Side-chain swaps in a nanobody against a bacterial virulence protein

The target is a bacterial virulence protein, or possibly one domain of it. Its binding site is mostly helical, with neighbouring loops and strands, and mixes polar and hydrophobic side chains.

Target sequence: MSLFIDHVVITVTDINKSIHFYSNILGMELQEFLSTTDNEKRKSLKFGTQKINLHEASKPFKPHAHNPLPGTMDICFLSEINVNDWIKIFDKFDIKIEDGPVIKTGANGTIKSIYVRDPDKNLIEISNQNY

Starting nanobody: QVQLVESGGGVVQPGRSLRLSCAASGFTISYAYMGWYRQAPGKQRELVASIYGPDGNTNYADSVKGRFTISRDNSKNTMYLQMNSLKPEDTAVYYCATAKVDLKLGKLQEHWGQGTQVTVSS

Predicted complex (target, then binder):
Amino acid sequence: MSLFIDHVVITVTDINKSIHFYSNILGMELQEFLSTTDNEKRKSLKFGTQKINLHEASKPFKPHAHNPLPGTMDICFLSEINVNDWIKIFDKFDIKIEDGPVIKTGANGTIKSIYVRDPDKNLIEISNQNY
Amino acid sequence: QVQLVESGGGVVQPGRSLRLSCAASGFTISYAYMGWYRQAPGKQRELVASIYGPDGNTNYADSVKGRFTISRDNSKNTMYLQMNSLKPEDTAVYYCATAKVDLKLGKLQEHWGQGTQVTVSS
């Protein structure tokens, strides 16, 4: 494969709420780094071989998406943690399951999915491959 | 390395107050779930109060509502439990704890302090 997703950017209203959701609840690793463009500290959330960069909606770092707005992301994460265990985790943290478990078509075949909202109402799908 | 250190326990008469502190290191408490738990002799450990997320949402066990207040000082990375109107049944070892999903272990991982003794006796 000569092309992979290295990272995506999400634009957030409250960076601390997003860190709580993605790092504390979803288990991503919070990292800070200095941007080579403006020498300002930026925050990212690492998971596996990928990361999510966080931009604050009040001042998104340049360059950015044409419409760098909260609540515009719809993303699916594959997980080796069973979705039934995710349901228990989300219940502990008072995160409502909006839909699922349901069977969906993923990039590499059938997946079993649950859906939640992040702090900016982005749609977050958590799935097991081959349920 | 996550560490939690409780302090502020002691022996007090019924009706008096104590304030417990939990100093955290190795993570930032303002993003986290934090809880106070207690365990009386011969009893199971029970949740007393929790505080989570950047807005500081709180929950309390029914037995302590109106008497105990959980709070935190993010600048000191420290959580507190103000315990007013103490009763003999509040006698226990009090623990602070945090919980976070660990993707390498594939589970919700908990970290606990060593505990601080609170004794309420007439």

Nothing here is measured, as both the structures and the effects on binding are computed. Residues are numbered sequentially along each chain, not by an antibody scheme. Each round makes swaps in the parent sequence, the best nanobody so far.

Q: Ala32, in the binder's CDR1 loop, only grazes target His20 and Asn24. What does Ala32→Tyr do?

A: Predicted affinity increases greatly, and the swap enters the parent sequence. Tyr32 hydrogen-bonds to target Ser23 and rests against it and Asn24. Binder Tyr52 also gains contact with target His20, and binder Lys100 bonds to the target's Gly27 backbone. A larger side chain probably seats the loop better on this helix.

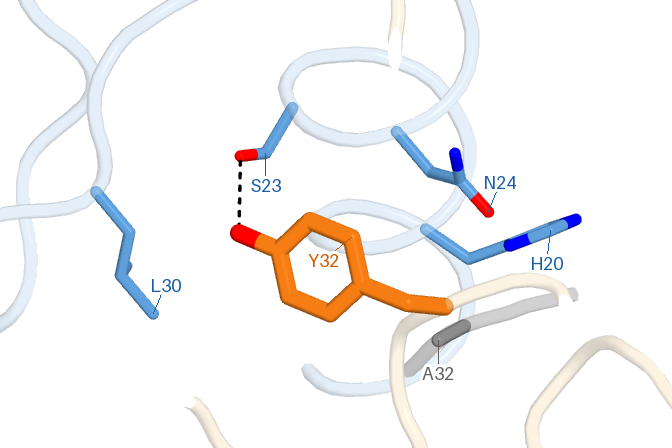
Ala32→Tyr, with the old side chain gray, the new one orange, and target His20, Ser23, Asn24 and Leu30 blue. These views use one predicted model apiece and draw its polar contacts as dashes; only those that persist from model to model count as bonds in the text.

Q: In CDR1, Tyr33 lies against target Lys92 and Phe93 and bonds through its backbone to Asn24. In CDR2, Tyr52 touches target His20 and hydrogen-bonds to Asp94. How does Tyr33→Gln/Tyr52→Gln fare?

A: The pair decreases predicted affinity and is dropped. Both glutamines only skim the target, and binder Tyr32 loses hold of target Ser23. Lost aromatic packing is a plausible cause, though the swaps cannot be judged separately.

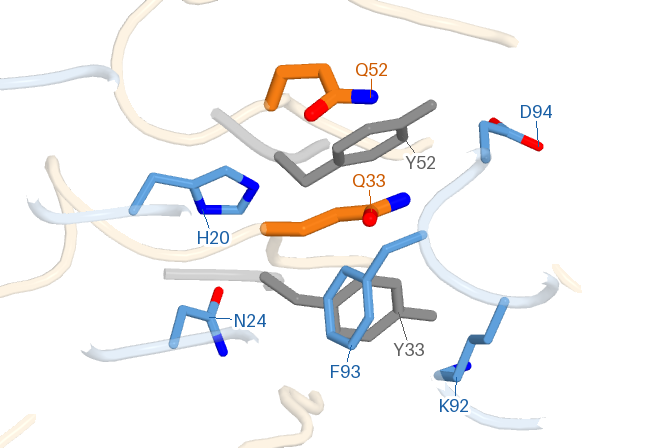
Tyr33→Gln/Tyr52→Gln beside target His20, Asn24, Lys92, Phe93 and Asp94.

Q: Gly106, in CDR3, brushes target Ile81. What follows from Gly106→Met?

A: Predicted affinity is about unchanged, so the parent sequence stays. Methionine reaches target Glu80 and Ile81, but this contact may be too peripheral to matter.

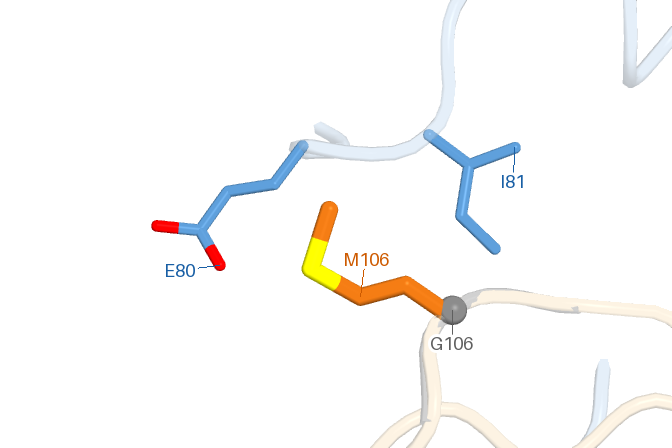
Gly106→Met with target Glu80 and Ile81.

Q: Binder Tyr32 bonds to target Ser23 and leans on it and Asn24. What happens with Tyr32→Gln?

A: There is little change in predicted affinity, and tyrosine stays. Gln32 scarcely reaches target Asn24, and binder Tyr31 loses packing. However, binder Tyr37 gains a hydrogen bond to target Lys92, and binder Tyr52 engages target Phe93. These gains may offset the losses.

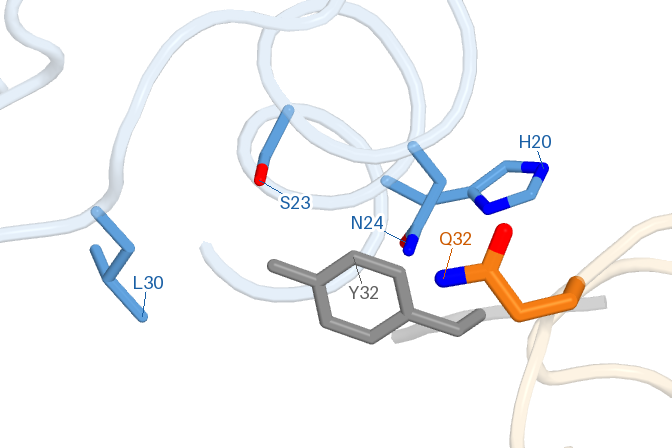
Tyr32→Gln near target His20, Ser23, Asn24 and Leu30.

Q: Leu103, in CDR3, rests on target Gly27 and Trp86, while binder Tyr32 meets target Ser23 and Asn24. What about Tyr32→Thr/Leu103→Asp?

A: Predicted affinity decreases sharply, and neither swap is kept. No reliable bound structure emerges, so new contacts cannot be read. Placing a charge against a hydrophobic patch is a likely cost, but threonine may contribute.

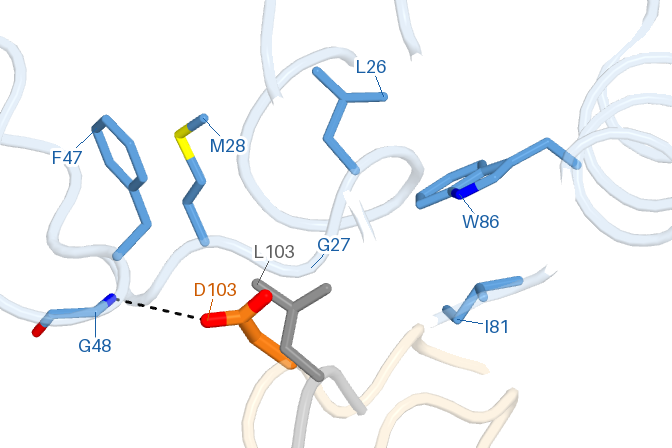
Leu103→Asp among target residues including Leu26, Gly27, Phe47 and Trp86.

Q: Lys100, in CDR3, touches target Asn24 and bonds to the Gly27 backbone. With binder Tyr32 still on target Ser23 and Asn24, what does Tyr32→Ala/Lys100→Arg bring?

A: It brings a decrease in predicted affinity, and the parent sequence stands. Arg100 bonds to target Ser23 and the Met28 backbone, but Ala32 hardly meets the target. Binder Tyr31 gains a bond to target Asn16 while losing Leu30 and Lys43. The first round points to alanine as the likelier cause.

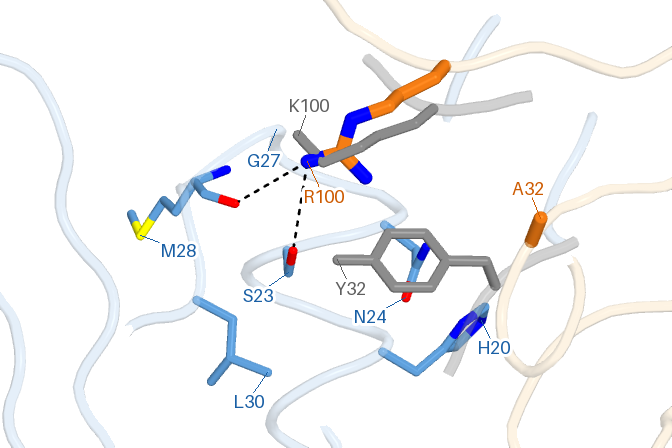
Tyr32→Ala/Lys100→Arg with target residues including Ser23, Asn24, Gly27 and Met28.

Q: Val101, in CDR3, pairs backbone to backbone with target Asn24 and nestles among Ile25, Leu26, Gly27, Trp86 and Ile89. Binder Lys100 meets target Asn24 and Gly27. How does Lys100→Asn/Val101→Met compare?

A: Predicted affinity decreases, so both are set aside. Asn100 keeps contact with target Asn24 but lacks the Gly27 bond. Met101 retains the backbone pairing and trades target Ile25 for Ile81. A long side chain may fit this pocket less well, though its effect is not isolated.

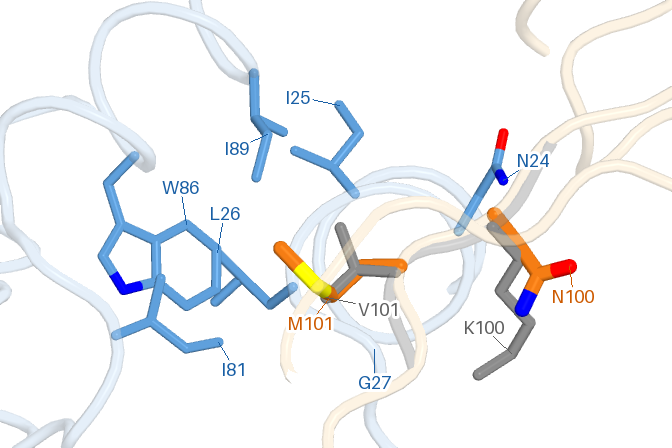
Lys100→Asn/Val101→Met with target residues including Asn24, Ile25, Gly27, Ile81 and Trp86.

Q: Binder Val101 occupies that pocket between target Ile25 and Trp86. What does Val101→Asn do alone?

A: A large decrease in predicted affinity follows, and valine stays. The complex cannot be modelled with confidence. Asparagine's amide probably gives up water without finding enough partners in this largely nonpolar pocket.

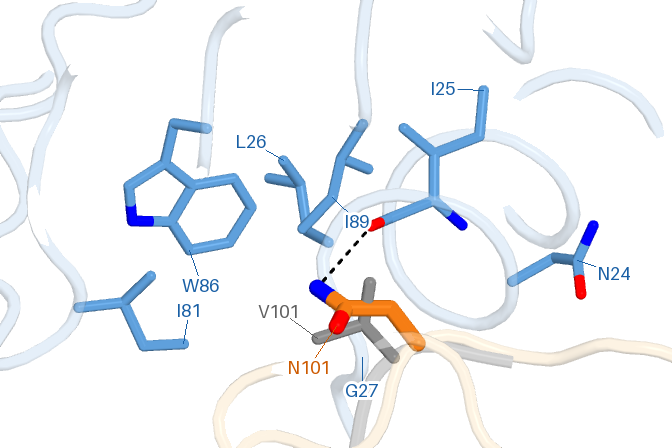
Val101→Asn amid target residues including Ile25, Leu26, Trp86 and Ile89.

Q: Binder Tyr52 contacts target His20 and Asp94, and binder Val101 sits in the same pocket. Where does Tyr52→Asn/Val101→Thr lead?

A: Predicted affinity increases, and both swaps join the parent sequence. Asn52 hydrogen-bonds to target His20. Thr101 keeps the pairing with target Asn24, touches Leu26, Gly27 and Trp86, and adds a bond to the Ile25 backbone. Threonine plausibly suits the pocket because it has valine's shape and its hydroxyl finds a partner, but either swap could supply the gain.

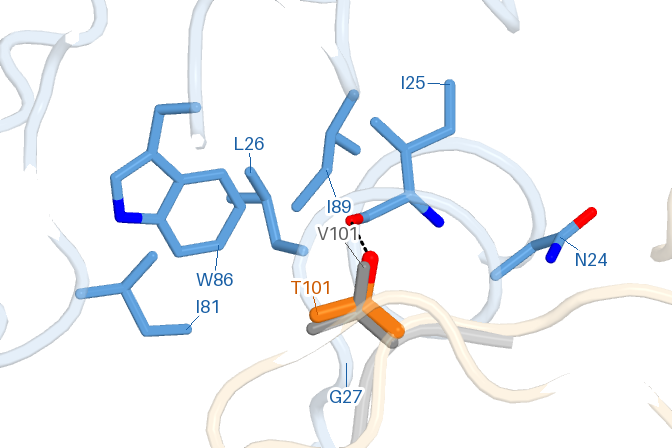
Val101→Thr with target residues including Asn24, Ile25, Leu26, Gly27 and Trp86.

Q: In CDR3, Leu103 lies on target Gly27 and Trp86, and Leu108 covers target Ile89, Lys92 and Phe93. What comes of Leu103→Phe/Leu108→Gln?

A: The result is a steep decrease in predicted affinity, so the leucines remain. Phe103 leaves target Trp86 for Phe47, while Gln108 bonds to target Lys92 but loses Ile89. Binder Tyr33 also slips off target Lys92 and Phe93. New hydrogen bonding apparently cannot repay the disturbed hydrophobic packing.

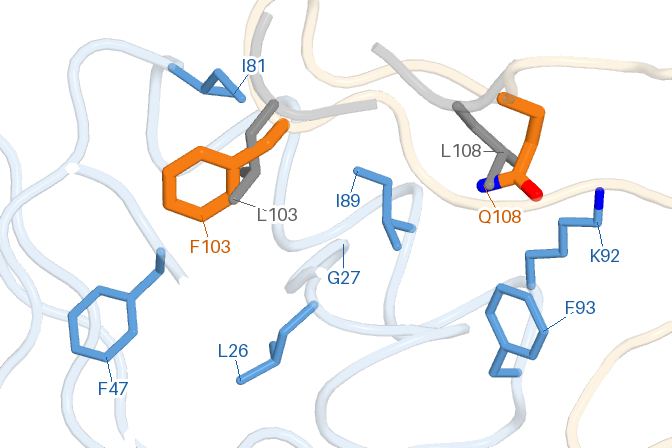
Leu103→Phe/Leu108→Gln near target residues including Gly27, Phe47, Ile89, Lys92 and Phe93.

Q: Tyr31, in CDR1, spans target Asn16, Ile19 and Leu30, hydrogen-bonds to Lys43, and bonds through its backbone to His20. What is the effect of Tyr31→Asn?

A: Predicted affinity decreases greatly, and tyrosine is retained. Asn31 still meets target Asn16 and His20 and adds a backbone bond to Asn24, but misses Ile19, Leu30 and Lys43. Bonds elsewhere rearrange, with binder Tyr33 and Ala99 releasing target Asn24. The ring's reach and nonpolar surface seem to anchor this loop.

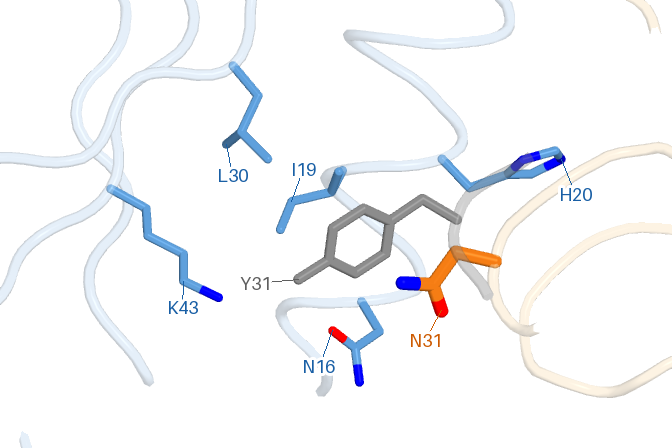
Tyr31→Asn beside target Asn16, Ile19, His20, Leu30 and Lys43.

Q: Binder Tyr31 has those same partners, while binder Thr101 bonds to target Asn24 and Ile25 and touches Leu26, Gly27 and Trp86. What about Tyr31→Asn/Thr101→Leu?

A: Again predicted affinity decreases sharply, and the parent sequence holds. Leu101 reaches target Ile81 and Ile89 but gives up the Ile25 bond, and Asn31 lacks target Leu30 and Lys43. Since Tyr31→Asn alone is so costly, this round says little about leucine.

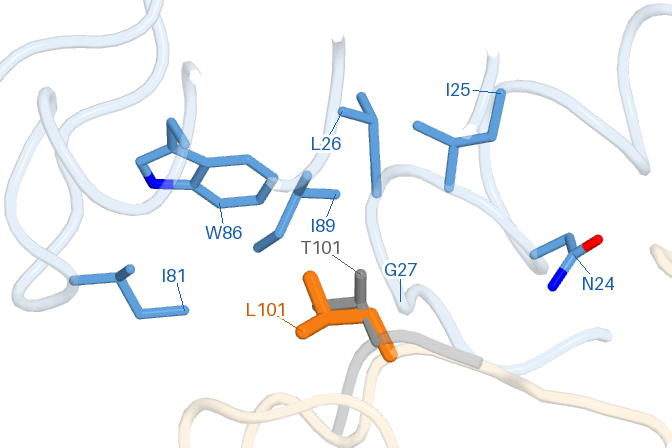
Thr101→Leu among target residues including Ile25, Ile81, Trp86 and Ile89.

Q: Binder Lys100 lies along target Asn24 and bonds to the Gly27 backbone. How does Lys100→Thr turn out?

A: Predicted affinity holds roughly steady, and lysine stays. Thr100 bonds to the target's Asn24 backbone instead, suggesting that neither length nor positive charge is essential here.

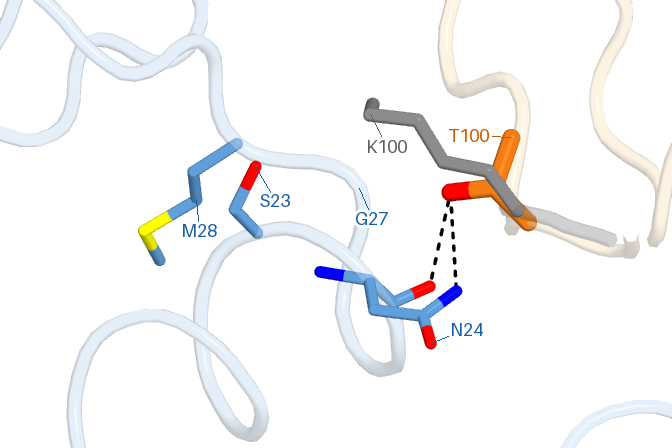
Lys100→Thr with target Ser23, Asn24, Gly27 and Met28.

Q: Binder Tyr32 now bonds to target Ser23 and rests on Asn24. What does Tyr32→Asn do?

A: It leaves predicted affinity about level and is not carried forward. Asn32 touches and hydrogen-bonds to target Asn24, while binder Lys100 picks up target Ser23. This polar network seems able to rearrange at little cost.

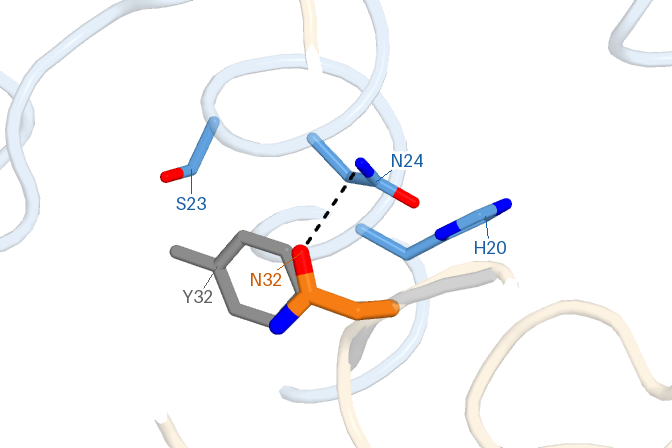
Tyr32→Asn near target His20, Ser23 and Asn24.

Q: Ser30, in CDR1, makes no consistent contact with the target. What follows from Ser30→Leu?

A: The swap increases predicted affinity and becomes part of the parent sequence. The binder's new Leu30 settles against target Asn16, and binder Lys100 gains a bond to the target's Ser23 backbone. Leucine probably extends the packed surface beside binder Tyr31.

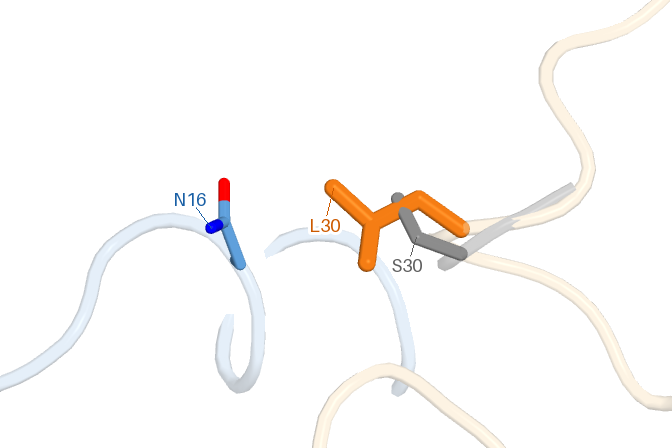
Ser30→Leu beside target Asn16.

Q: Binder Gly106 still only brushes target Ile81. How does Gly106→Gln fare?

A: Predicted affinity hardly moves, and glycine remains. Gln106 bonds to target Glu80 and leans on Ile81, while binder Leu108 gains contact with target Ile89. As with methionine, the added contacts do not explain the flat result.

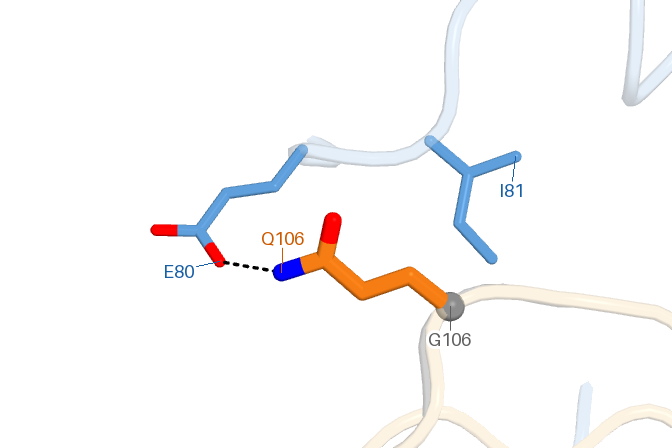
Gly106→Gln with target Glu80 and Ile81.

The best design overall carries Ser30→Leu/Ala32→Tyr/Tyr52→Asn/Val101→Thr. Its predicted affinity is far above that of the start, and its interface is modelled with confidence.

Final nanobody: QVQLVESGGGVVQPGRSLRLSCAASGFTILYYYMGWYRQAPGKQRELVASINGPDGNTNYADSVKGRFTISRDNSKNTMYLQMNSLKPEDTAVYYCATAKTDLKLGKLQEHWGQGTQVTVSS

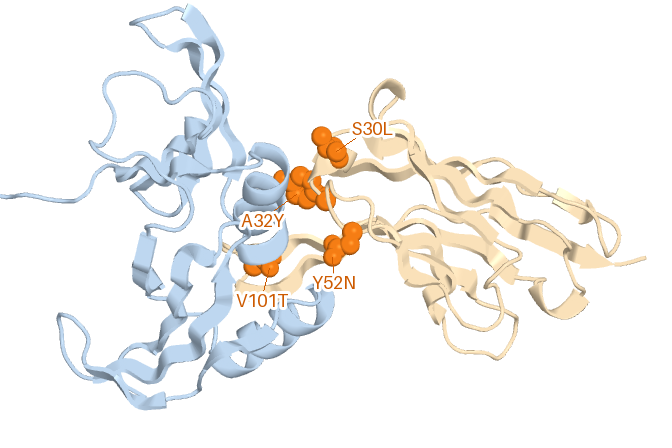
The whole final complex, with the target pale blue, the binder pale orange, and side chains that differ from the start as orange spheres.

What, then, does this target want from a binder? Along the target helix from Asn16 to Asn24, the predictions favor leucine at binder position 30, tyrosine at 31, and a polar side chain larger than alanine at 32, where glutamine and asparagine each roughly match tyrosine. In the pocket beside target Trp86, they favor a compact, beta-branched residue at binder position 101, with the best result from threonine accompanied by asparagine at 52. They also favor keeping binder Tyr33, Leu103 and Leu108 against the target surface around Trp86 and Phe93, although that evidence comes from paired swaps.

Binder position 100 accepts threonine, and enlarging 106 brings no clear predicted gain. The predictions argue against asparagine at 31 or 101 and alanine at 32, and less directly against a long side chain at 101, a charge or bulky ring at 103, and glutamine in place of the hydrophobic packing at 33 or 108.